The target was gamma-aminobutyric acid receptor-associated protein-like 2: MKWMFKEDHSLEHRCVESAKIRNKYPDRVPVIVEKVSGSQIVDIDKRKYLVPSDITVAQFMWIIRKRIQLPSEKAIFLFVDKTVPQSSLTMGQLYEKEKDEDGFLYVAYSGENTFGY

The starting binder was a nanobody of 121 residues: QWQLVESGGGLVQAGGSLRLSCTASGFTFSDAYLGWYRQTAGNEREWVAFINDDGETDYADSVEGRFTISRDNAKNTVYLQMNSLKPEDTAVYYCAAYLDPEDSPKILLYWGQGTPVTVSS

Backbone model:
């Protein structure tokens, strides 16, 4: 997947920014949220989040649903490294397991349960 | 400025029921998502239930079918109705409020002080 955040910011810039966030807000993790390319779901208008480390993946998904104003009957799926993360993990646990080399956690969302290869 | 105050905790026998309340002040309650967490000694806080601003709910597997979260926006209050209580439900229960402000990447999260619940056999 092509991440617009990585296109817009150099690796050095992203590393500096994530370290600054972690130092200033040690109880939060820096997360980038972008739509899976080609998905028909609404684009999100805010892609960078400082997420409390002790909320769950499930709770973060509800926050994303609200941001894009997705009705409850419409499906949304979150992907980290092309796989669906366990919804009971805390965002802090997910961050430590799946953070990128630049210190951000990258989360893709789609209206489809099937992620393309 | 933001305050969350839990009440309704106490001692109850297994199989019994208890209703927790959490009253909020200092923010626009109707815009917030609300949740309940619980914590036992020596463990991380465990999510219990969640309710969004539209009243839609979600529950941890361990409590689904037994616990019900609800909200009364007119009273700035979120509730947790706990039925069919078990000794493993013994914990300090915390109310939480979440806001995703438009002008900041920072998700706001506020906690209450906690209310202890003890379920005896």
């Amino acid at each position: 997947m092509k991440w617009m955040f990585k296109e817009d910011h150099s690796l050095e810039h992203r590393c500096v920014e994530s370290a600054k966030i972690r130092n200033k807000y040690p109880d939060r993790v820096p997360v980038i949220v972008e739509k899976v390319s080609g998905s028909q779901i609404v684009d999100i208008d805010k892609r960078k989040y400082l997420v409390p480390s002790d909320i769950t993946v499930a709770q973060f998904m509800w926050i994303i649903r609200k941001r894009i104003q997705l009705p409850s009957e419409k499906a949304i799926f979150l992907f980290v490294d092309k796989t669906v993360p366990q919804s009971s993990l805390t965002m802090g646990q997910l961050y430590e397991k799946e953070k990128d080399e630049d210190g951000f956690l990258y989360v893709a969302y789609s209206g489809e349960n099937t992620f393309g290869y | 400025q933001w305050q969350l105050v839990e009440s309704g905790g106490g001692l109850v026998q297994a199989g019994g029921s208890l209703r927790l309340s959490c009253t909020a002040s200092g923010f626009t309650f109707s815009d917030a998502y609300l949740g309940w967490y619980r914590q036992t000694a020596g463990n991380e806080r465990e999510w219990v239930a969640f309710i969004n601003d539209d009243g839609e709910t979600d529950y941890a597997d361990s409590v689904e079918g037994r616990f019900t979260i609800s909200r009364d926006n007119a009273k700035n209050t979120v509730y947790l109705q706990m039925n069919s209580l078990k000794p493993e439900d013994t914990a300090v229960y915390y109310c939480a409020a979440y806001l995703d402000p438009e002008d900041s990447p920072k998700i706001l999260l506020y906690w209450g002080q906690g209310t202890p619940v003890t379920v005896s056999s």

Residues were numbered sequentially along each chain, not by an antibody scheme. All structures and changes in binding were computed, and none was measured.

The site spanned a target strand, Lys48 to Pro52, and a helix bearing Trp62, Ile63, Lys66 and Arg67, so that hydrophobic surface lay beside positive charge. The binder's CDR3 loop ran along the strand and reached the helix, which CDR1, CDR2 and the framework also touched. The starting design served as the first running best.

## Mutant 1: position 102

With arginine in place of Glu102, the binder was predicted to be on par with the running best. The glutamate had only grazed target Arg67. Arginine lay against that residue, made a backbone hydrogen bond to it and formed a salt bridge with target Asp45, but repulsion from Arg67 may have cancelled these gains. It was not kept.

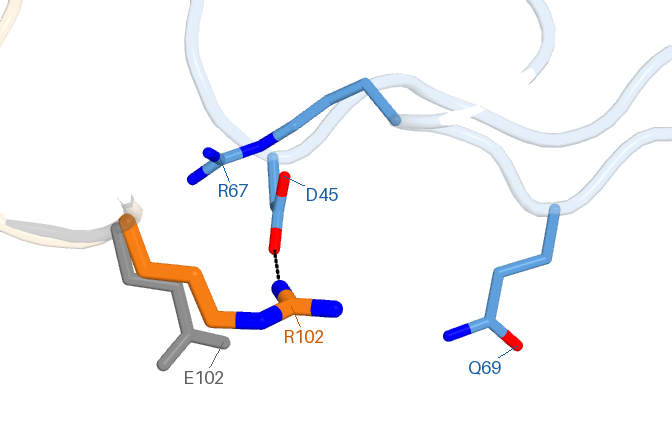
Arginine (orange) in place of Glu102 (gray), with target Asp45, Arg67 and Gln69 (blue). These views use one predicted model apiece and draw its polar contacts as dashes; a bond that most other predictions lack is treated as absent in the text.

## Mutant 2: positions 53 and 107

With glutamate in place of Asp53 and valine in place of Ile107, computed binding came out far weaker. Asp53 had formed a salt bridge with target Lys66, while Ile107 had nestled among target Tyr49, Pro52, Phe60 and Ile63. The mutant could not be placed reliably, so an underfilled pocket and a disturbed salt bridge both remained conjectures.

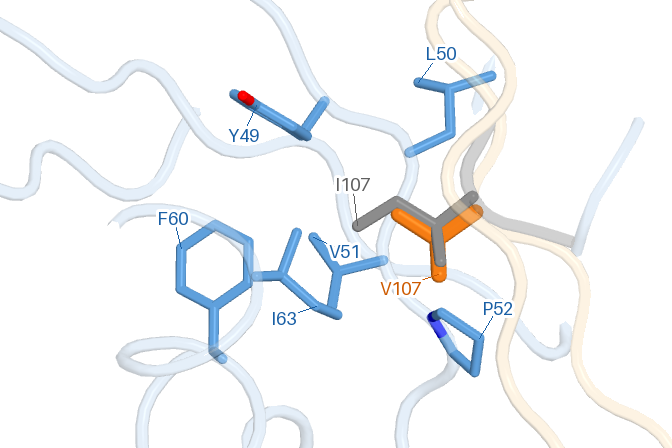
Valine in place of Ile107, with target Tyr49, Pro52, Phe60 and Ile63.

## Mutant 3: positions 53 and 107

Introduced into the running best, glutamine in place of Asp53 and tryptophan in place of Ile107 severely impaired predicted binding. Glutamine removed the charge facing target Lys66, and tryptophan was probably too bulky for the pocket, although no dependable structure was available to confirm either explanation.

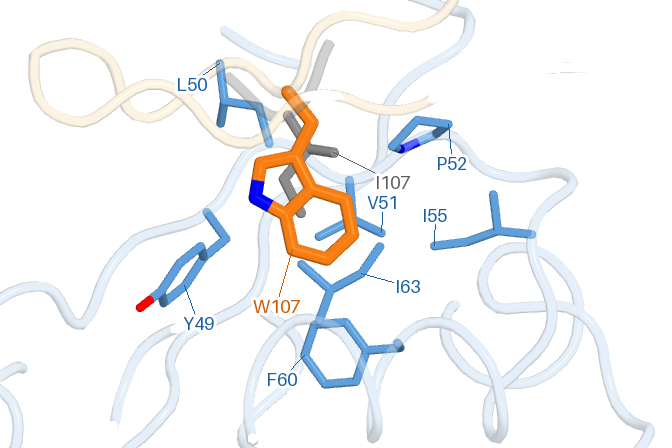
Tryptophan in place of Ile107, with target Tyr49, Ile55, Phe60 and Ile63.

## Mutant 4: positions 31 and 107

With arginine in place of Asp31 and threonine in place of Ile107, the binder's modelled hold loosened greatly. Asp31, in CDR1, had made a backbone hydrogen bond to target Lys66. The new geometry was uncertain, but arginine may have repelled that lysine, and threonine's hydroxyl was unlikely to suit a hydrophobic pocket.

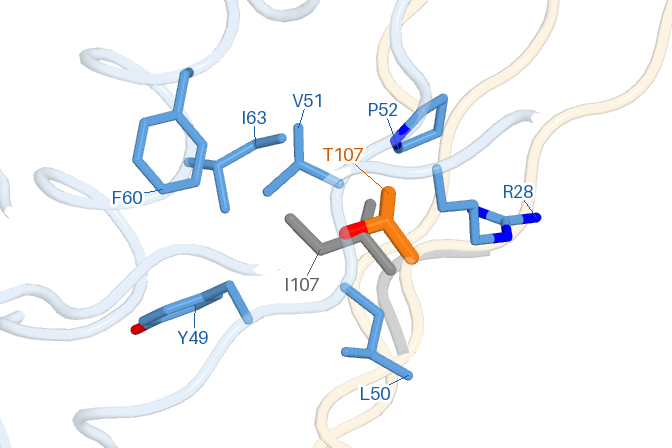
Threonine in place of Ile107, with target Arg28, Tyr49, Phe60 and Ile63.

## Mutant 5: positions 52 and 56

Tyrosine in place of Asn52, together with arginine in place of Glu56, weakened the predicted interaction. In CDR2, Glu56 had rested on target Trp62 and Asn52 had just brushed it. Crowding or added positive charge near the basic helix might have been responsible, but the new contacts could not be established.

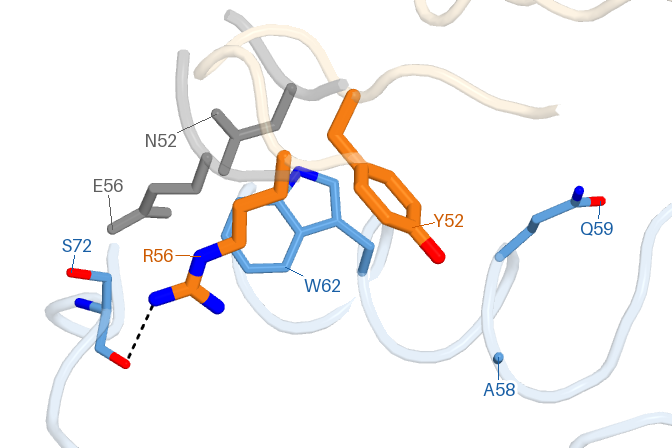
Tyrosine in place of Asn52 and arginine in place of Glu56, with target Gln59, Trp62 and Ser72.

## Mutant 6: positions 53 and 105

A binder with serine in place of Asp53 and glycine in place of Pro105 was predicted to be looser than the running best. Pro105 had lain against target Lys48 and Leu50, sharing a backbone hydrogen bond with the latter. Glycine may have made this stretch too flexible, while serine gave up the charge facing target Lys66. No trustworthy structure emerged.

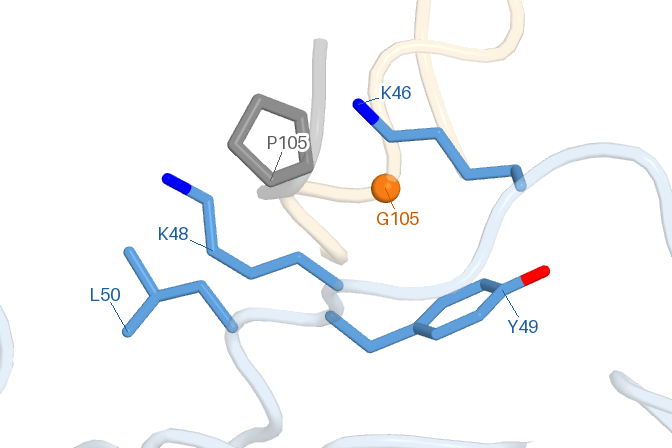
Glycine in place of Pro105, with target Lys46, Lys48, Tyr49 and Leu50.

## Mutant 7: position 107

With tyrosine alone in place of Ile107, computed binding came out far weaker. A replacement here was therefore sufficient for a large loss. Although the mutant's placement was unreliable, the large ring and its hydroxyl plausibly failed to fit the pocket, which could also have broken the backbone pairing with target Leu50.

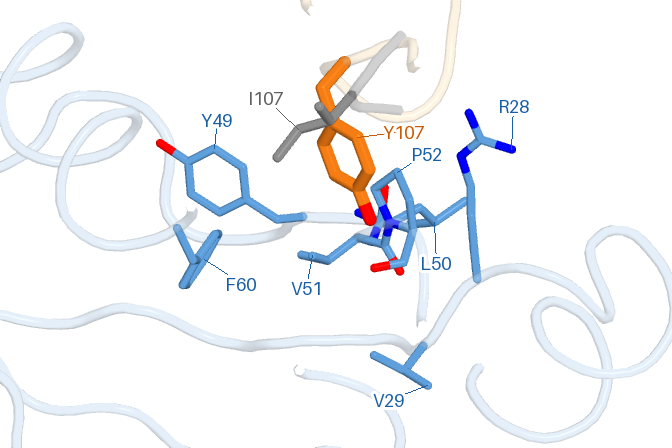
Tyrosine in place of Ile107, laid onto the earlier design's pose, with target Tyr49, Leu50, Pro52 and Phe60.

## Mutant 8: positions 53 and 101

Serine in place of Asp53 and asparagine in place of Pro101 did not appreciably alter predicted binding and were not kept. Serine exchanged the salt bridge to target Lys66 for a hydrogen bond. Asparagine retained the backbone hydrogen bond to target Lys46 but lost that to Arg67, against which binder Glu102 now settled. The salt bridge thus seemed dispensable, which cast suspicion on the glycine in mutant 6.

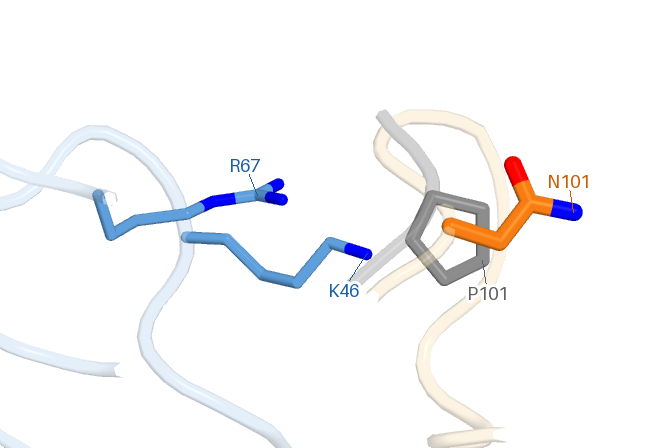
Asparagine in place of Pro101, with target Lys46 and Arg67.

## Mutant 9: position 58

With phenylalanine in place of Asp58, the binder's modelled hold loosened. This CDR2 aspartate had only skimmed target Ala58 and Trp62. Such marginal contacts did not explain the loss, and the mutant's position was too uncertain to offer more.

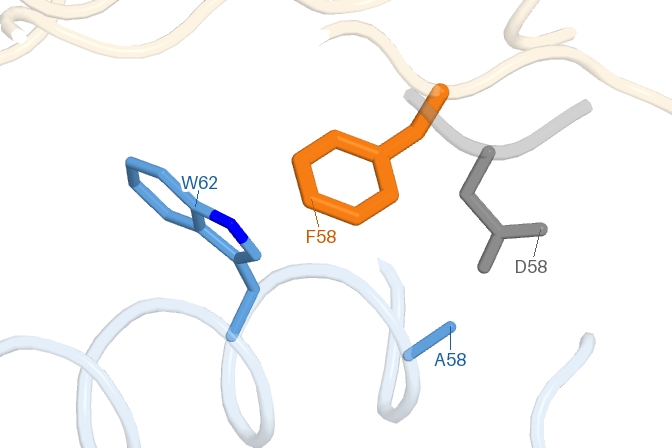
Phenylalanine in place of Asp58, with target Ala58 and Trp62.

## Mutant 10: positions 56 and 105

Methionine in place of Glu56 and glutamine in place of Pro105 left the predicted interaction much as it was, and neither was retained. Methionine stayed on target Trp62 and reached Ser72. Glutamine lost proline's packing but preserved the backbone hydrogen bond with target Leu50, which may have mattered more. New contacts from binder Tyr98 to target Gln59, and binder Trp111 to target Asp54, could also have compensated.

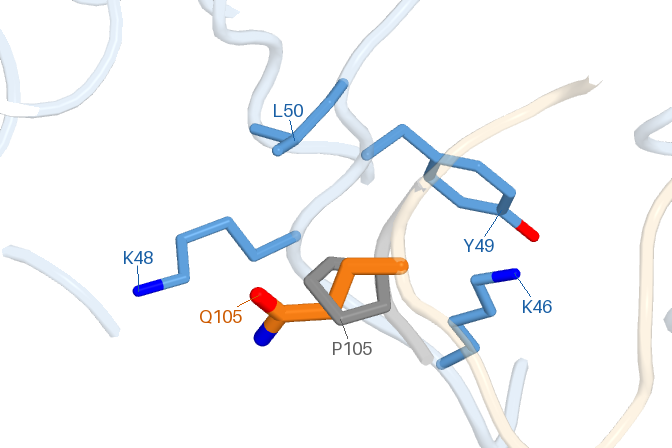
Glutamine in place of Pro105, with target Lys46, Lys48, Tyr49 and Leu50.

## Mutant 11: positions 53 and 107

With serine in place of Asp53 and proline in place of Ile107, the binder was expected to be far looser than the running best. The serine had been tolerated in mutant 8, making proline the likelier cause. No reliable complex was obtained, but proline lacks the amide hydrogen used in strand pairing and may have disrupted the link to target Leu50.

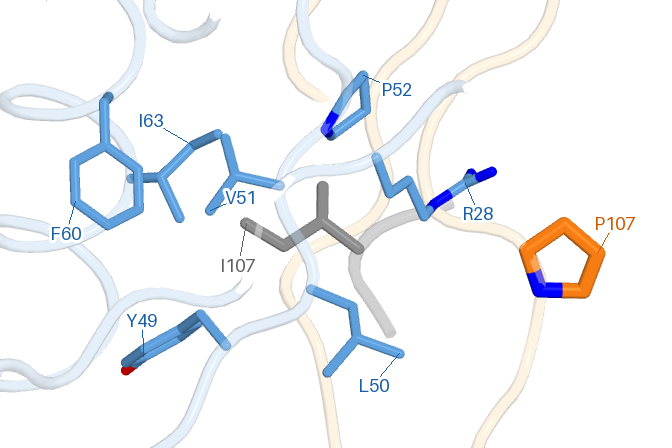
Proline in place of Ile107, laid onto the earlier design's pose, with target Tyr49, Leu50, Pro52 and Ile63.

## Mutant 12: position 102

With aspartate in place of Glu102, computed binding came out stronger, and this mutant became the running best. Where glutamate had scarcely met target Arg67, aspartate formed a salt bridge. Since the charge was unchanged, the shorter side chain presumably positioned it better, without the repulsion that arginine had brought.

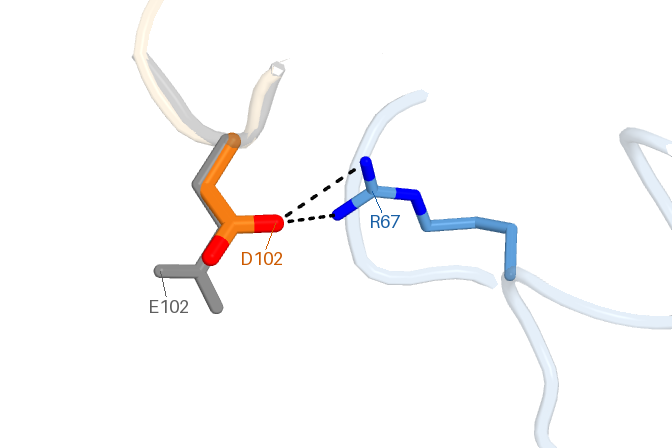
Aspartate in place of Glu102, with target Arg67.

## Mutant 13: positions 33 and 106

Added to the new running best, phenylalanine in place of Tyr33 and isoleucine in place of Lys106 boosted predicted binding, and both were carried forward. Phenylalanine gave up a hydrogen bond to the backbone of target Trp62 but still rested on Trp62, Ile63 and Lys66. Lys106 had lain on target Tyr25, close to the positive charge of Arg28, whereas isoleucine touched target Tyr25 and Leu50. Relief of repulsion was a plausible contribution, though neither replacement was tested alone.

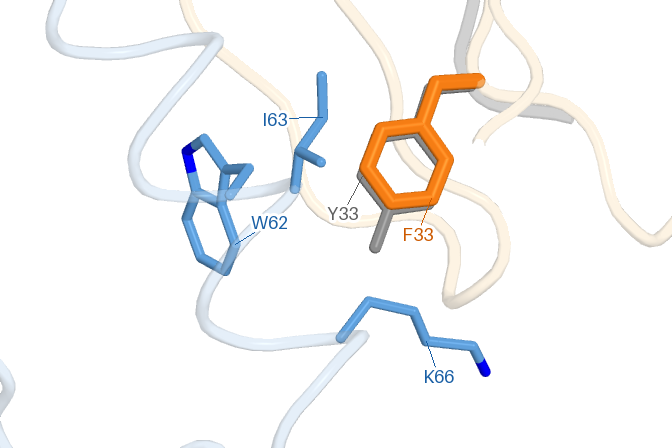
Phenylalanine in place of Tyr33, with target Trp62, Ile63 and Lys66.

## Mutant 14: positions 50 and 100

With arginine in place of Phe50 and tyrosine in place of Asp100, the modelled hold loosened sharply. Phe50 had leaned on target Gln59 and Trp62, and Asp100 had formed salt bridges with target Lys46 and Arg67. Losing either the aromatic contact or the charge pairing could have been costly, but the mutant yielded no credible structure.

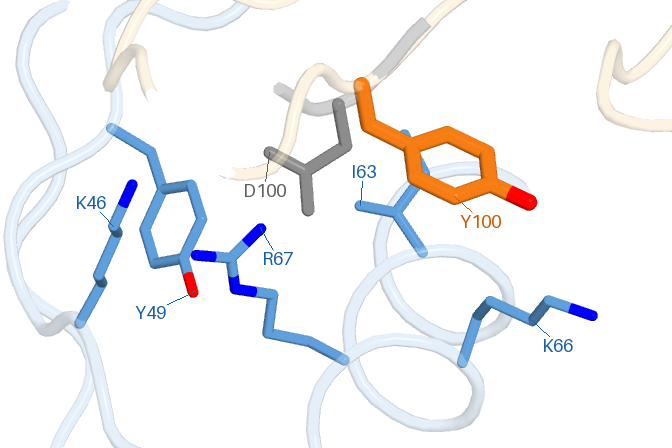
Tyrosine in place of Asp100, with target Lys46, Ile63 and Arg67.

## Mutant 15: positions 106 and 109

Valine in place of Ile106 and alanine in place of Leu109 greatly strengthened the predicted interaction, and both entered the running best. Valine kept the contacts with target Tyr25 and Leu50, while alanine largely withdrew from target Pro52. Elsewhere, binder Tyr37 settled against target Asp54 and hydrogen-bonded to its backbone, and binder Asn52 took over from Glu56 against target Trp62. The smaller side chains may together have let the binder seat more closely.

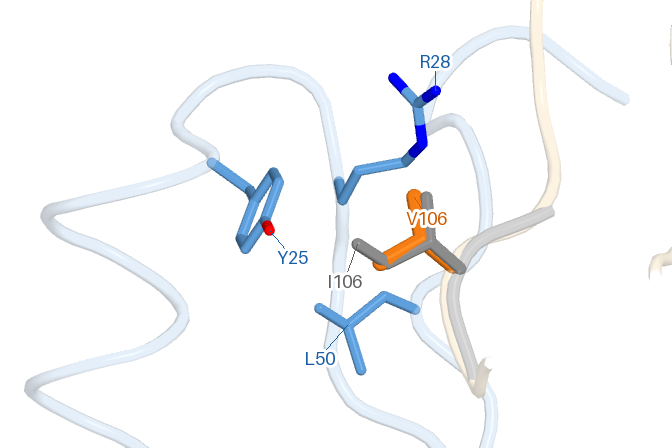
Valine in place of Ile106, with target Tyr25, Arg28 and Leu50.

## Mutant 16: position 52

With serine in place of Asn52, the binder was predicted to be looser than the running best. Serine still touched target Trp62, but binder Asp58 left that residue and binder Trp111 left target Asp54. Meanwhile, binder Asp31 gained a salt bridge with target Lys66, and binder Glu56 returned to Trp62. These mixed changes did not clearly explain the loss.

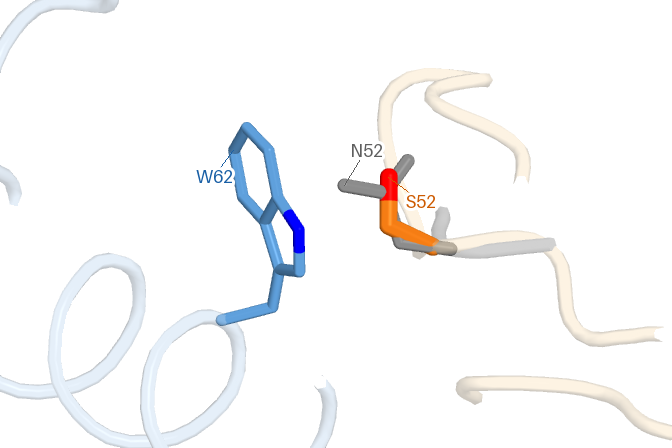
Serine in place of Asn52, with target Trp62.

## The resulting design

Mutant 15 ranked highest overall, with predicted binding far stronger than at the start. It carried phenylalanine in place of Tyr33, aspartate in place of Glu102, valine in place of Lys106 and alanine in place of Leu109, and its interface was modelled with confidence.

Its sequence was: QWQLVESGGGLVQAGGSLRLSCTASGFTFSDAFLGWYRQTAGNEREWVAFINDDGETDYADSVEGRFTISRDNAKNTVYLQMNSLKPEDTAVYYCAAYLDPDDSPVILAYWGQGTPVTVSS

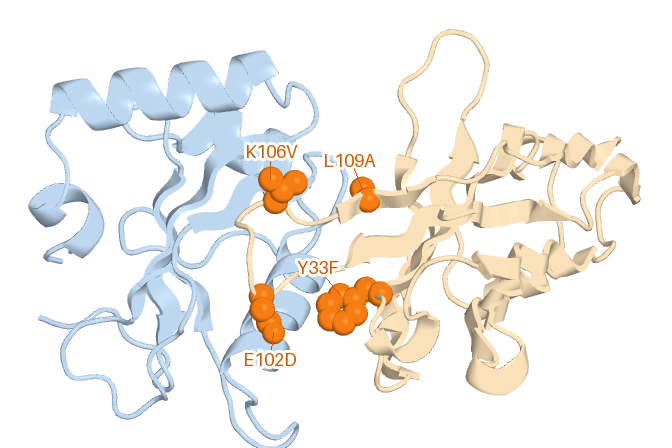
The final complex, with the target in pale blue, the binder in pale orange and side chains differing from the start as orange spheres.

The predictions favored a CDR3 that paired with the backbone of target Leu50 through binder positions 105 and 107 and placed Ile107 in the hydrophobic pocket. Around this anchor they favored aspartates at binder positions 100, facing target Lys46 and Arg67, and 102, facing Arg67, along with small nonpolar residues at 106 and 109 in combination. The highest-ranked design also kept aromatic rings at binder positions 33 and 50 against the target helix, with Asn52 beside target Trp62.

Binder positions 53, 56, 101 and 105 tolerated some replacements. The predictions disfavored phenylalanine at 58 and serine at 52 and, on the evidence of paired replacements only, glycine at 105 and added positive charge facing the helix. Above all, they disfavored every mutant that gave up Ile107, whether for a smaller, larger or more polar side chain.